Mutating a nanobody against ribosomal protein bS6

The target was bS6, a protein of the small ribosomal subunit, from Bacillota. Its site was mostly strand surface, with hydrophobic side chains bordered by charged ones and an adjoining loop.

Target sequence: MVTSKYEVVMIFSLKDGDEAVEALTNKFKALIEENATLEGVDVWGKRRLAYLINDEAEGHYVLMNFESGPAFPAELDRVSKITDGVLRSLIVKKEA

Starting nanobody: EVQLVESGGGVVQPGGSLRLSCAASGFSFRIYAMYWYRQAAGIERELIAYIDPFGDIVYVDSVKGRFTISRDNSENTMYLQMNSLRAEDTGLYYCARPIPGRGADPDDPKGALHWGQGTLVTVSS

All structures and binding effects were computed with a model, not measured. Numbering is sequential along each chain, and all mutations were in the nanobody. Each variant was compared with the baseline, the best design up to that point.

The first variant put glutamate in place of Pro53 in CDR2, which rested on target Val9 and Trp44, and glycine in place of Ala104 in CDR3, which grazed target Trp44 and Gly45. As I read the prediction, this was a loss for binding. No reliable pose emerged, possibly because a charge suited that hydrophobic surface poorly.

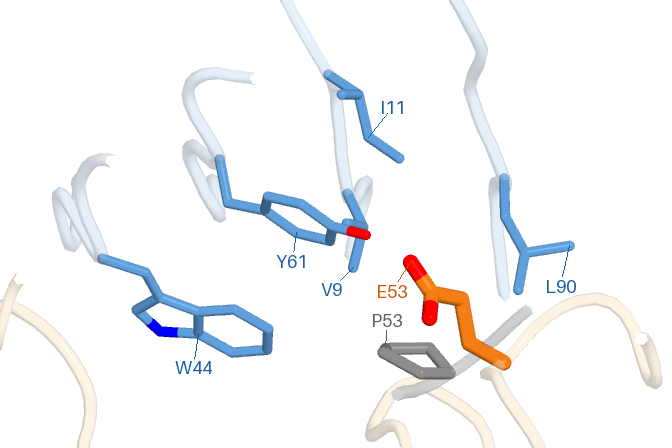
Glutamate in place of Pro53 near target Val9 and Trp44, with the old side chain gray, the new orange and target residues blue. Throughout, dashed lines are the polar contacts of just the one model drawn; some don't hold up in repeat predictions, and the text doesn't count them.

Next came histidine in place of Tyr32 in CDR1, which touched target Trp44 and Leu63, leucine in place of Pro53, and aspartate in place of Gly111, which had no steady contact. The predicted consequence was much better binding, and this became the baseline. In a shifted pose, His32 kept target Trp44, Leu53 met target Val9 and Leu90, and the binder's Ile31 and Pro100 also reached that tryptophan. Better hydrophobic packing may have outweighed the hydrogen bonds lost by the binder's Tyr35, Tyr50 and Asp52, though no single mutation could be credited.

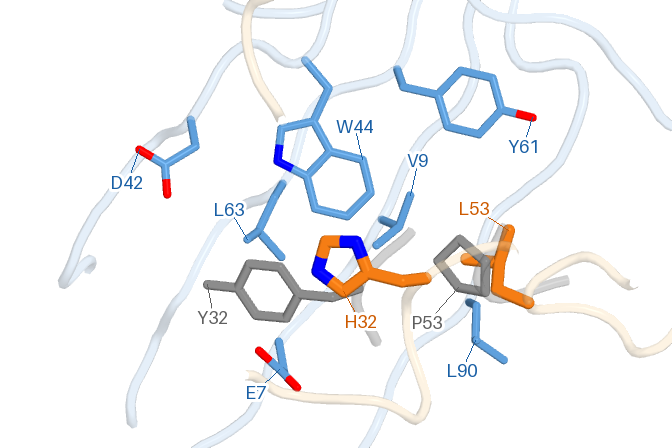
Leucine in place of Pro53 and histidine in place of Tyr32, near target Val9, Trp44 and Leu90.

Leucine in place of Arg30, which lay against target Leu90 and Val92, came with valine in place of Leu53 and asparagine in place of Ile31, which contacted target Glu7, Val9, Trp44, Leu63 and Val92. In silico, affinity fell sharply. The pose was uncertain, and I suspect the loss of isoleucine's close fit.

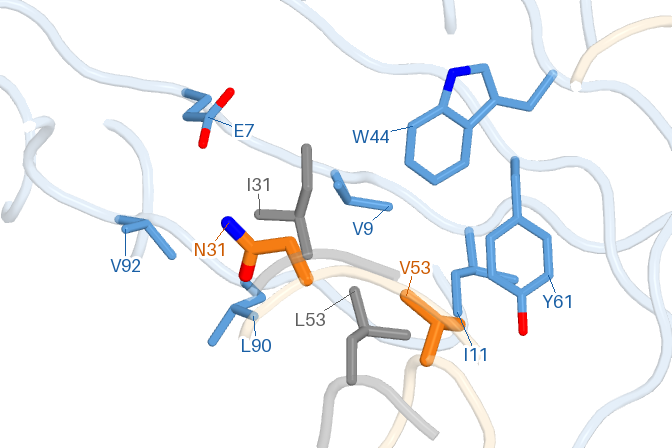
Asparagine in place of Ile31 and valine in place of Leu53, overlaid on the earlier pose near target Val9 and Leu90.

Leucine in place of Ile31 was paired with tyrosine in place of Ile99, which brushed target Arg47. The variant was modelled as a much weaker binder, without a dependable pose. Leucine is still hydrophobic, so either branching mattered at 31 or the tyrosine fitted badly.

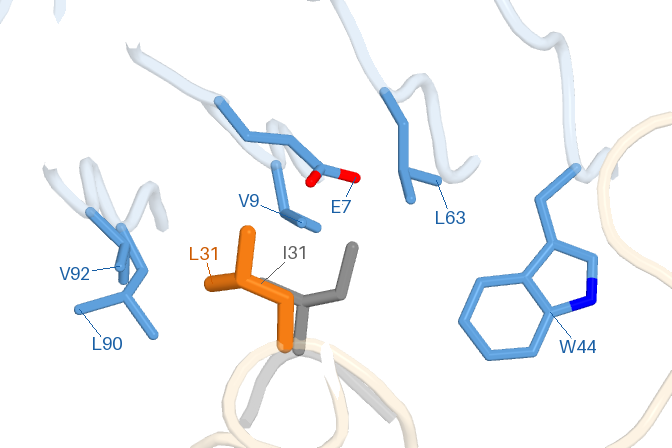
Leucine in place of Ile31, near target Val9, Trp44 and Leu63.

Tyrosine went back in place of His32, against target Trp44, with glutamate in place of Leu53, on target Val9 and Leu90, and glycine in place of Ala104. To my eye, the prediction was a large loss for binding. No pose was convincing, and burying a carboxylate was again a plausible cost.

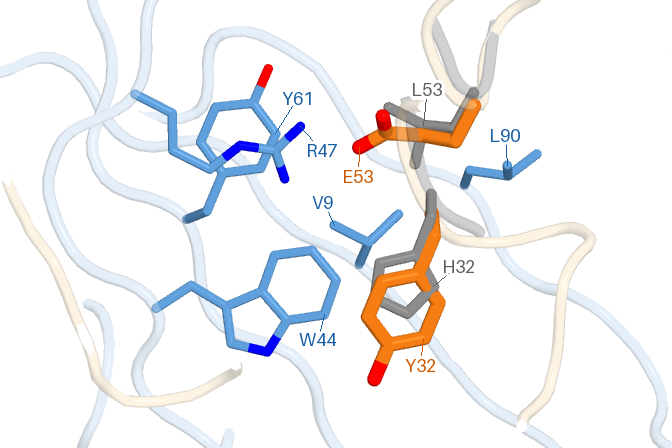
Glutamate in place of Leu53 and tyrosine in place of His32, near target Val9 and Trp44.

Phenylalanine in place of Leu53 accompanied leucine in place of Pro100, which sat against target Trp44. The computed consequence was far worse binding, with no settled pose. The ring may have been too bulky, or CDR3 may have needed proline's rigidity.

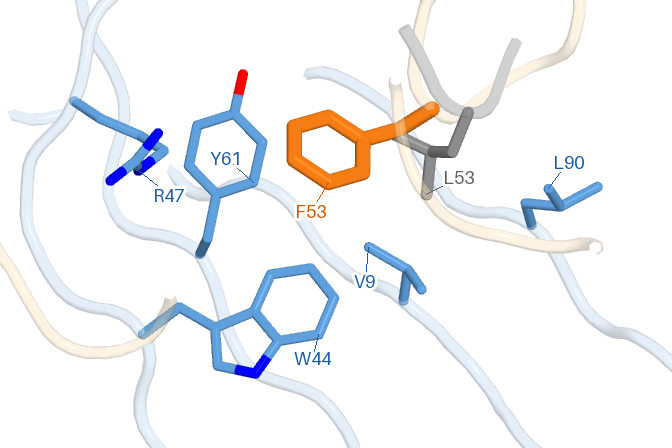
Phenylalanine in place of Leu53, near target Val9 and Leu90.

Aspartate in place of Ser28, which hydrogen-bonded to target Glu7, joined leucine in place of Ile31 and glycine in place of Tyr50, which contacted target Arg48, Ala50 and the Leu49 backbone. Affinity was expected to drop steeply. The contacts were unresolved, but repulsion between the aspartate and target Glu7 could have compounded lost packing.

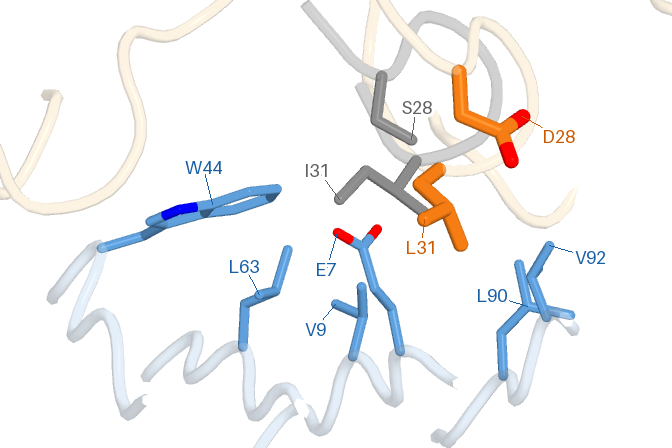
Leucine in place of Ile31 and aspartate in place of Ser28, near target Glu7 and Val9.

Another variant had tryptophan in place of Leu53, phenylalanine in place of Val58, which touched target Ala50, and methionine in place of Arg102, which skimmed target Trp44. It behaved in the model as a badly compromised binder. It had no trustworthy pose, perhaps because the larger rings crowded CDR2's contact surface.

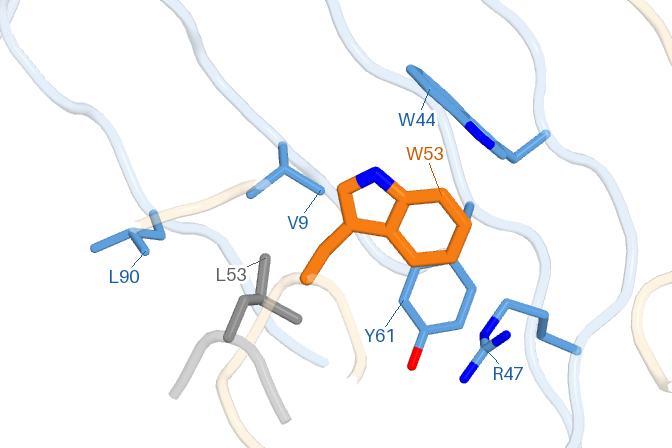
Tryptophan in place of Leu53, near target Val9, Tyr61 and Leu90.

Threonine in place of Ser28, the partner of target Glu7, came with leucine in place of Gly101, which grazed target Val43 and Trp44. I read this as a large predicted loss for binding. The pose was unclear, though both positions may have lacked room for extra atoms.

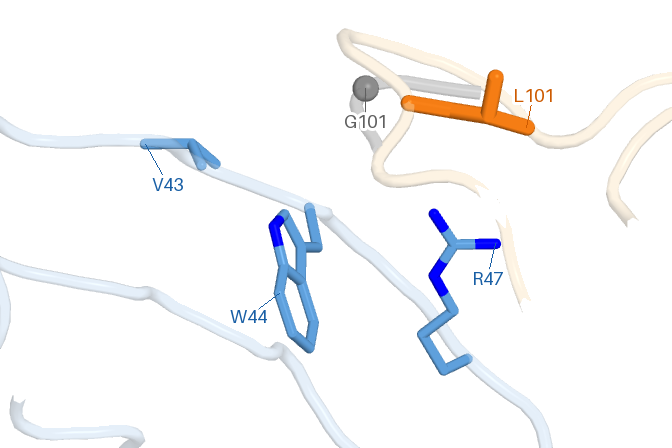
Leucine in place of Gly101, near target Val43 and Trp44.

Glutamate in place of Leu53 and glycine in place of Ala104 then appeared with serine in place of Lys110, which had no lasting target contact. Modelled binding worsened greatly, and no reliable pose was found. Charge beside target Val9 and Leu90 remained my suspect, but the glutamate was never tested apart from Gly104.

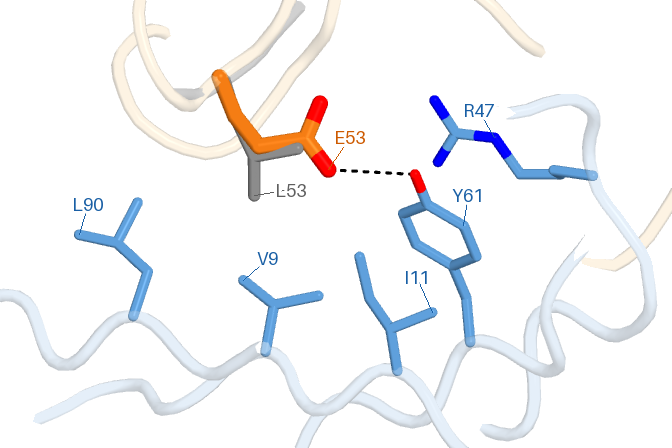
Glutamate in place of Leu53, near target Val9, Ile11 and Leu90.

Serine in place of Lys110 was also combined with leucine in place of Ala104, which lightly touched target Lys46 and Arg47. In silico, affinity rose, and both mutations entered the baseline. Leu104 only brushed target Lys46 and Ser110 made no steady contact, but the binder's Asp105 gained a salt bridge to target Arg48. The benefit was probably indirect, through the way CDR3 sat.

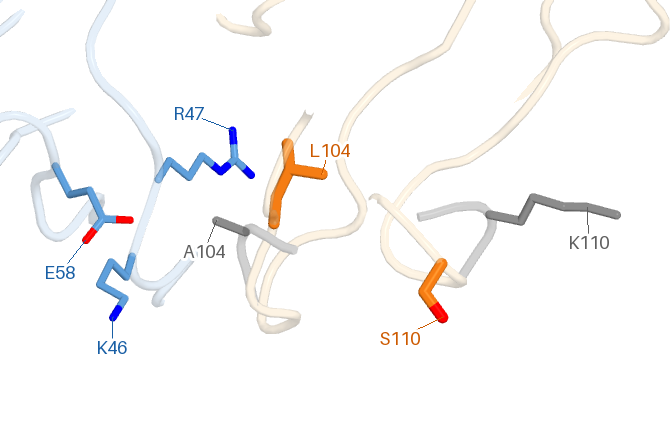
Leucine in place of Ala104 and serine in place of Lys110, with target Lys46, Arg47 and Glu58.

Leucine in place of Gly101, whose backbone now hydrogen-bonded to that of target Trp44, came with proline in place of the salt-bridging Asp105. This variant was a far poorer predicted binder. The pose shifted, the backbone bond vanished, and binder positions 105 to 107 all lost target Arg48. A new salt bridge from Arg102 to target Asp42 apparently could not compensate.

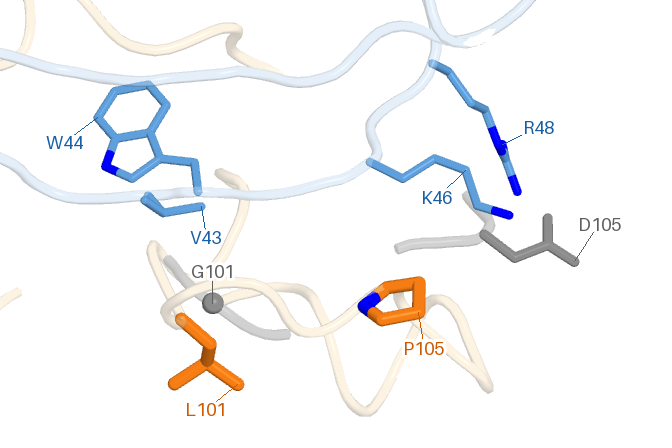
Leucine in place of Gly101 and proline in place of Asp105, with target Trp44 and Arg48.

Serine in place of Arg30 and valine in place of Ile31 shortened two side chains touching target Val92, alongside leucine in place of Gly101. The way I see it, the model showed a heavy loss for binding. With no clear pose, thinner CDR1 packing and a disturbed CDR3 backbone were both possible causes.

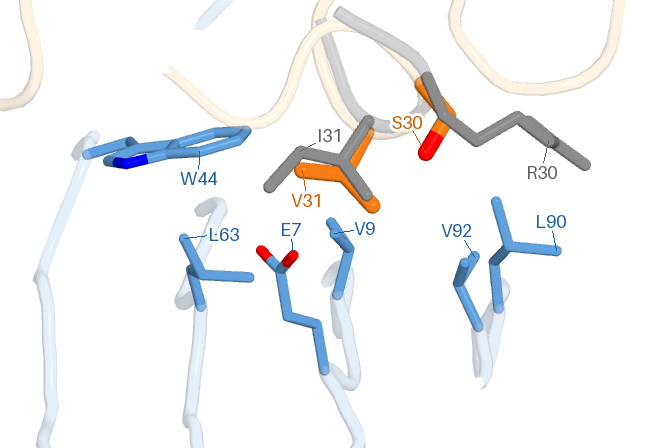
Valine in place of Ile31 and serine in place of Arg30, near target Leu90 and Val92.

Threonine in place of Ser28, threonine in place of His32 and alanine in place of Pro98 altered the partners of target Glu7, Trp44 and Arg47, respectively. The predicted result was much worse binding, with the pose undetermined. Removing the histidine and proline rings may have cost packing.

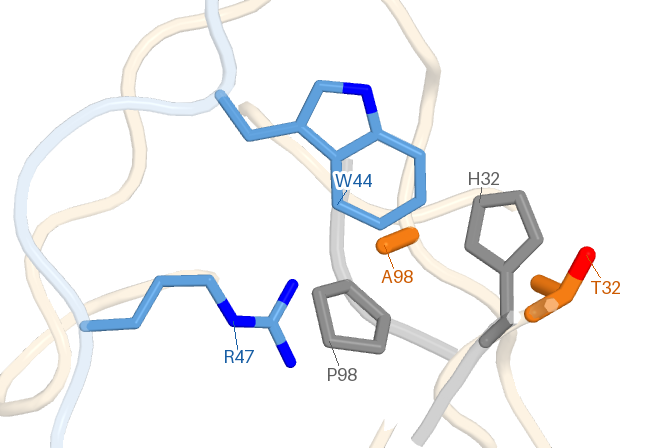
Alanine in place of Pro98 and threonine in place of His32, near target Trp44 and Arg47.

Histidine in place of Phe54, which nestled against target Ile11, Arg88, Ser89 and Leu90, accompanied leucine in place of Gly101. Computed affinity fell a long way. The nanobody adopted a different pose, with His54 at target Asp77 and Lys81, and Leu101 on target Val9, Trp44 and Leu63. The phenyl ring may have anchored the earlier arrangement.

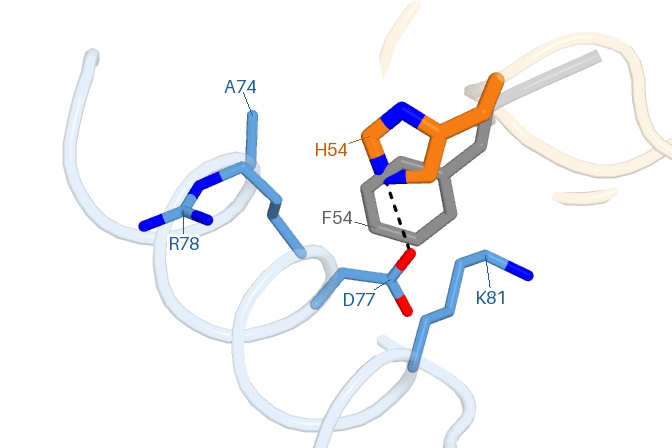
Histidine in place of Phe54 near target Asp77 and Lys81, with the old binder overlaid on the new pose.

Phenylalanine went in place of both Arg30, on target Leu90 and Val92, and Gly101, bonded to target Trp44. The variant was modelled as a severely weakened binder with no credible pose. A ring at 101 could have prevented the backbones from approaching.

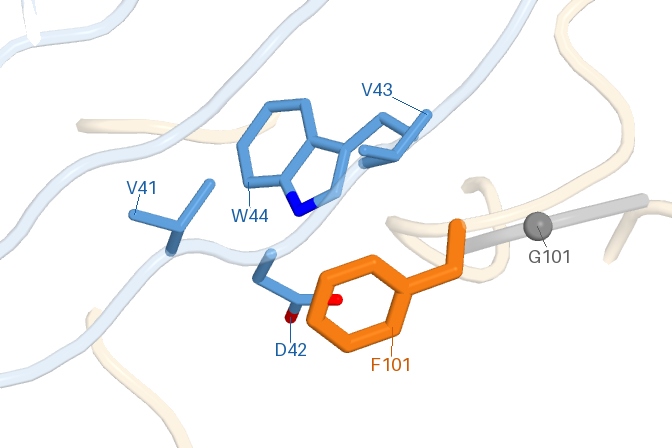
Phenylalanine in place of Gly101, overlaid on the earlier pose near target Val43 and Trp44.

Histidine in place of the well-packed Ile31 came with glutamate in place of Tyr50 and leucine in place of Arg102, both only glancing contacts by then. I took the prediction as a major loss for binding. His31 hydrogen-bonded to target Glu7 and Glu50 paired with target Arg48, but the pose shifted, separating Ser28, Arg30 and His32 from target Glu7, Val92 and Trp44. The new contacts seemingly did not replace CDR1's earlier fit.

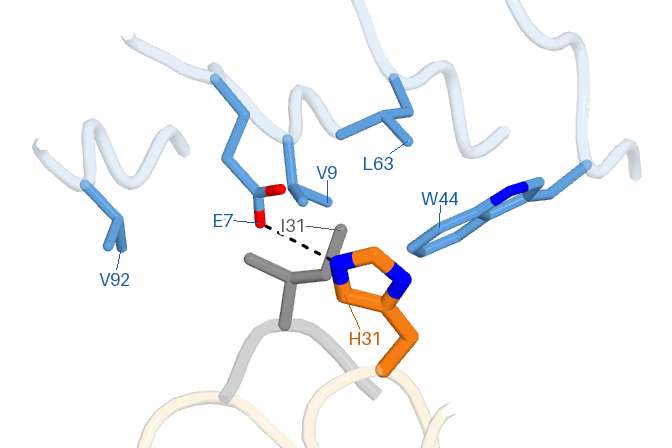
Histidine in place of Ile31, near target Glu7 and Trp44.

Phenylalanine in place of Gly103, which skimmed target Lys46, joined tyrosine in place of Asp105 and asparagine in place of Asp107, both salt-bridged to target Arg48. The modelled consequence was far weaker binding. Phe103 settled against target Lys46, but binder positions 105 to 107 lost the arginine, suggesting that the charge pairing mattered more.

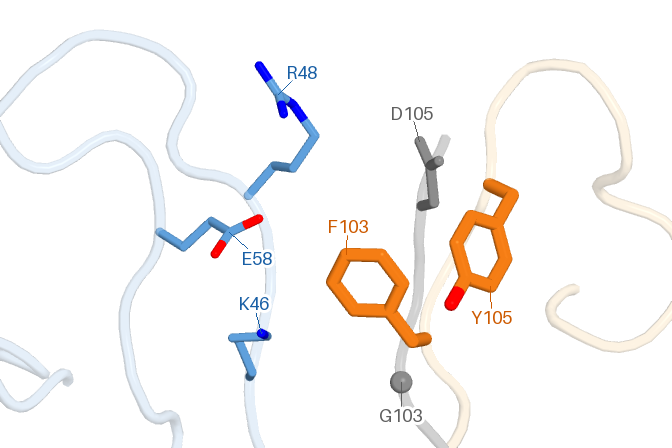
Phenylalanine in place of Gly103 and tyrosine in place of Asp105, with target Lys46 and Arg48.

Serine in place of Arg102, which grazed target Trp44, came with two reversions at positions lacking steady contacts, lysine in place of Ser110 and glycine in place of Asp111. In silico, affinity declined. None of the new residues held the target, so the contacts did not explain it.

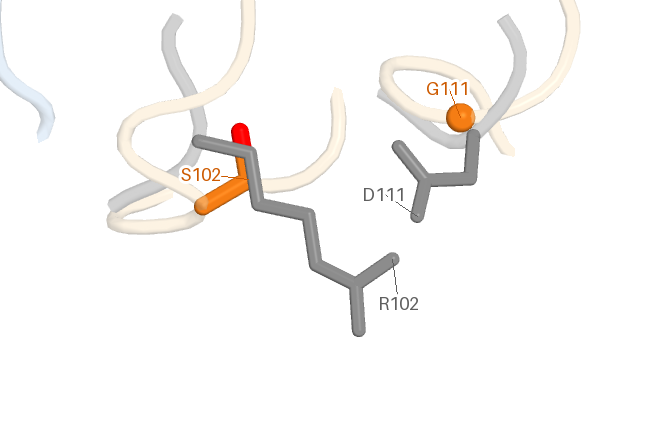
Serine in place of Arg102 and glycine in place of Asp111, with no target residue close enough to draw.

The best design carried His32, Leu53, Leu104, Ser110 and Asp111. It was predicted to bind far better than the start, with a confidently modelled interface.

Final nanobody: EVQLVESGGGVVQPGGSLRLSCAASGFSFRIHAMYWYRQAAGIERELIAYIDLFGDIVYVDSVKGRFTISRDNSENTMYLQMNSLRAEDTGLYYCARPIPGRGLDPDDPSDALHWGQGTLVTVSS

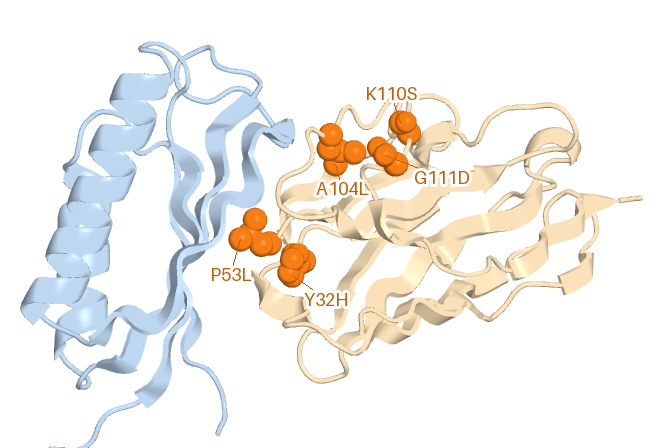
The final complex, with the target pale blue, the binder pale orange and the mutated side chains as orange spheres.

Since mutations always came in groups, the preferences at single positions are inferences. The predictions favored a hydrophobic centre of binder Ile31, Leu53 and Phe54 over target Val9, Ile11, Leu63 and Leu90. Around target Trp44, they favored packing from the binder's His32 and Pro100 and a backbone hydrogen bond from its Gly101. At the rim, they favored polar partners: Ser28 for target Glu7, Asp56 for target Arg88 (never varied), and Asp105 and Asp107 for target Arg48. They disfavored variants that replaced Ile31, even conservatively, put a charge or aromatic ring at 53, added bulk at 101, or removed the CDR3 aspartates facing the target's arginine.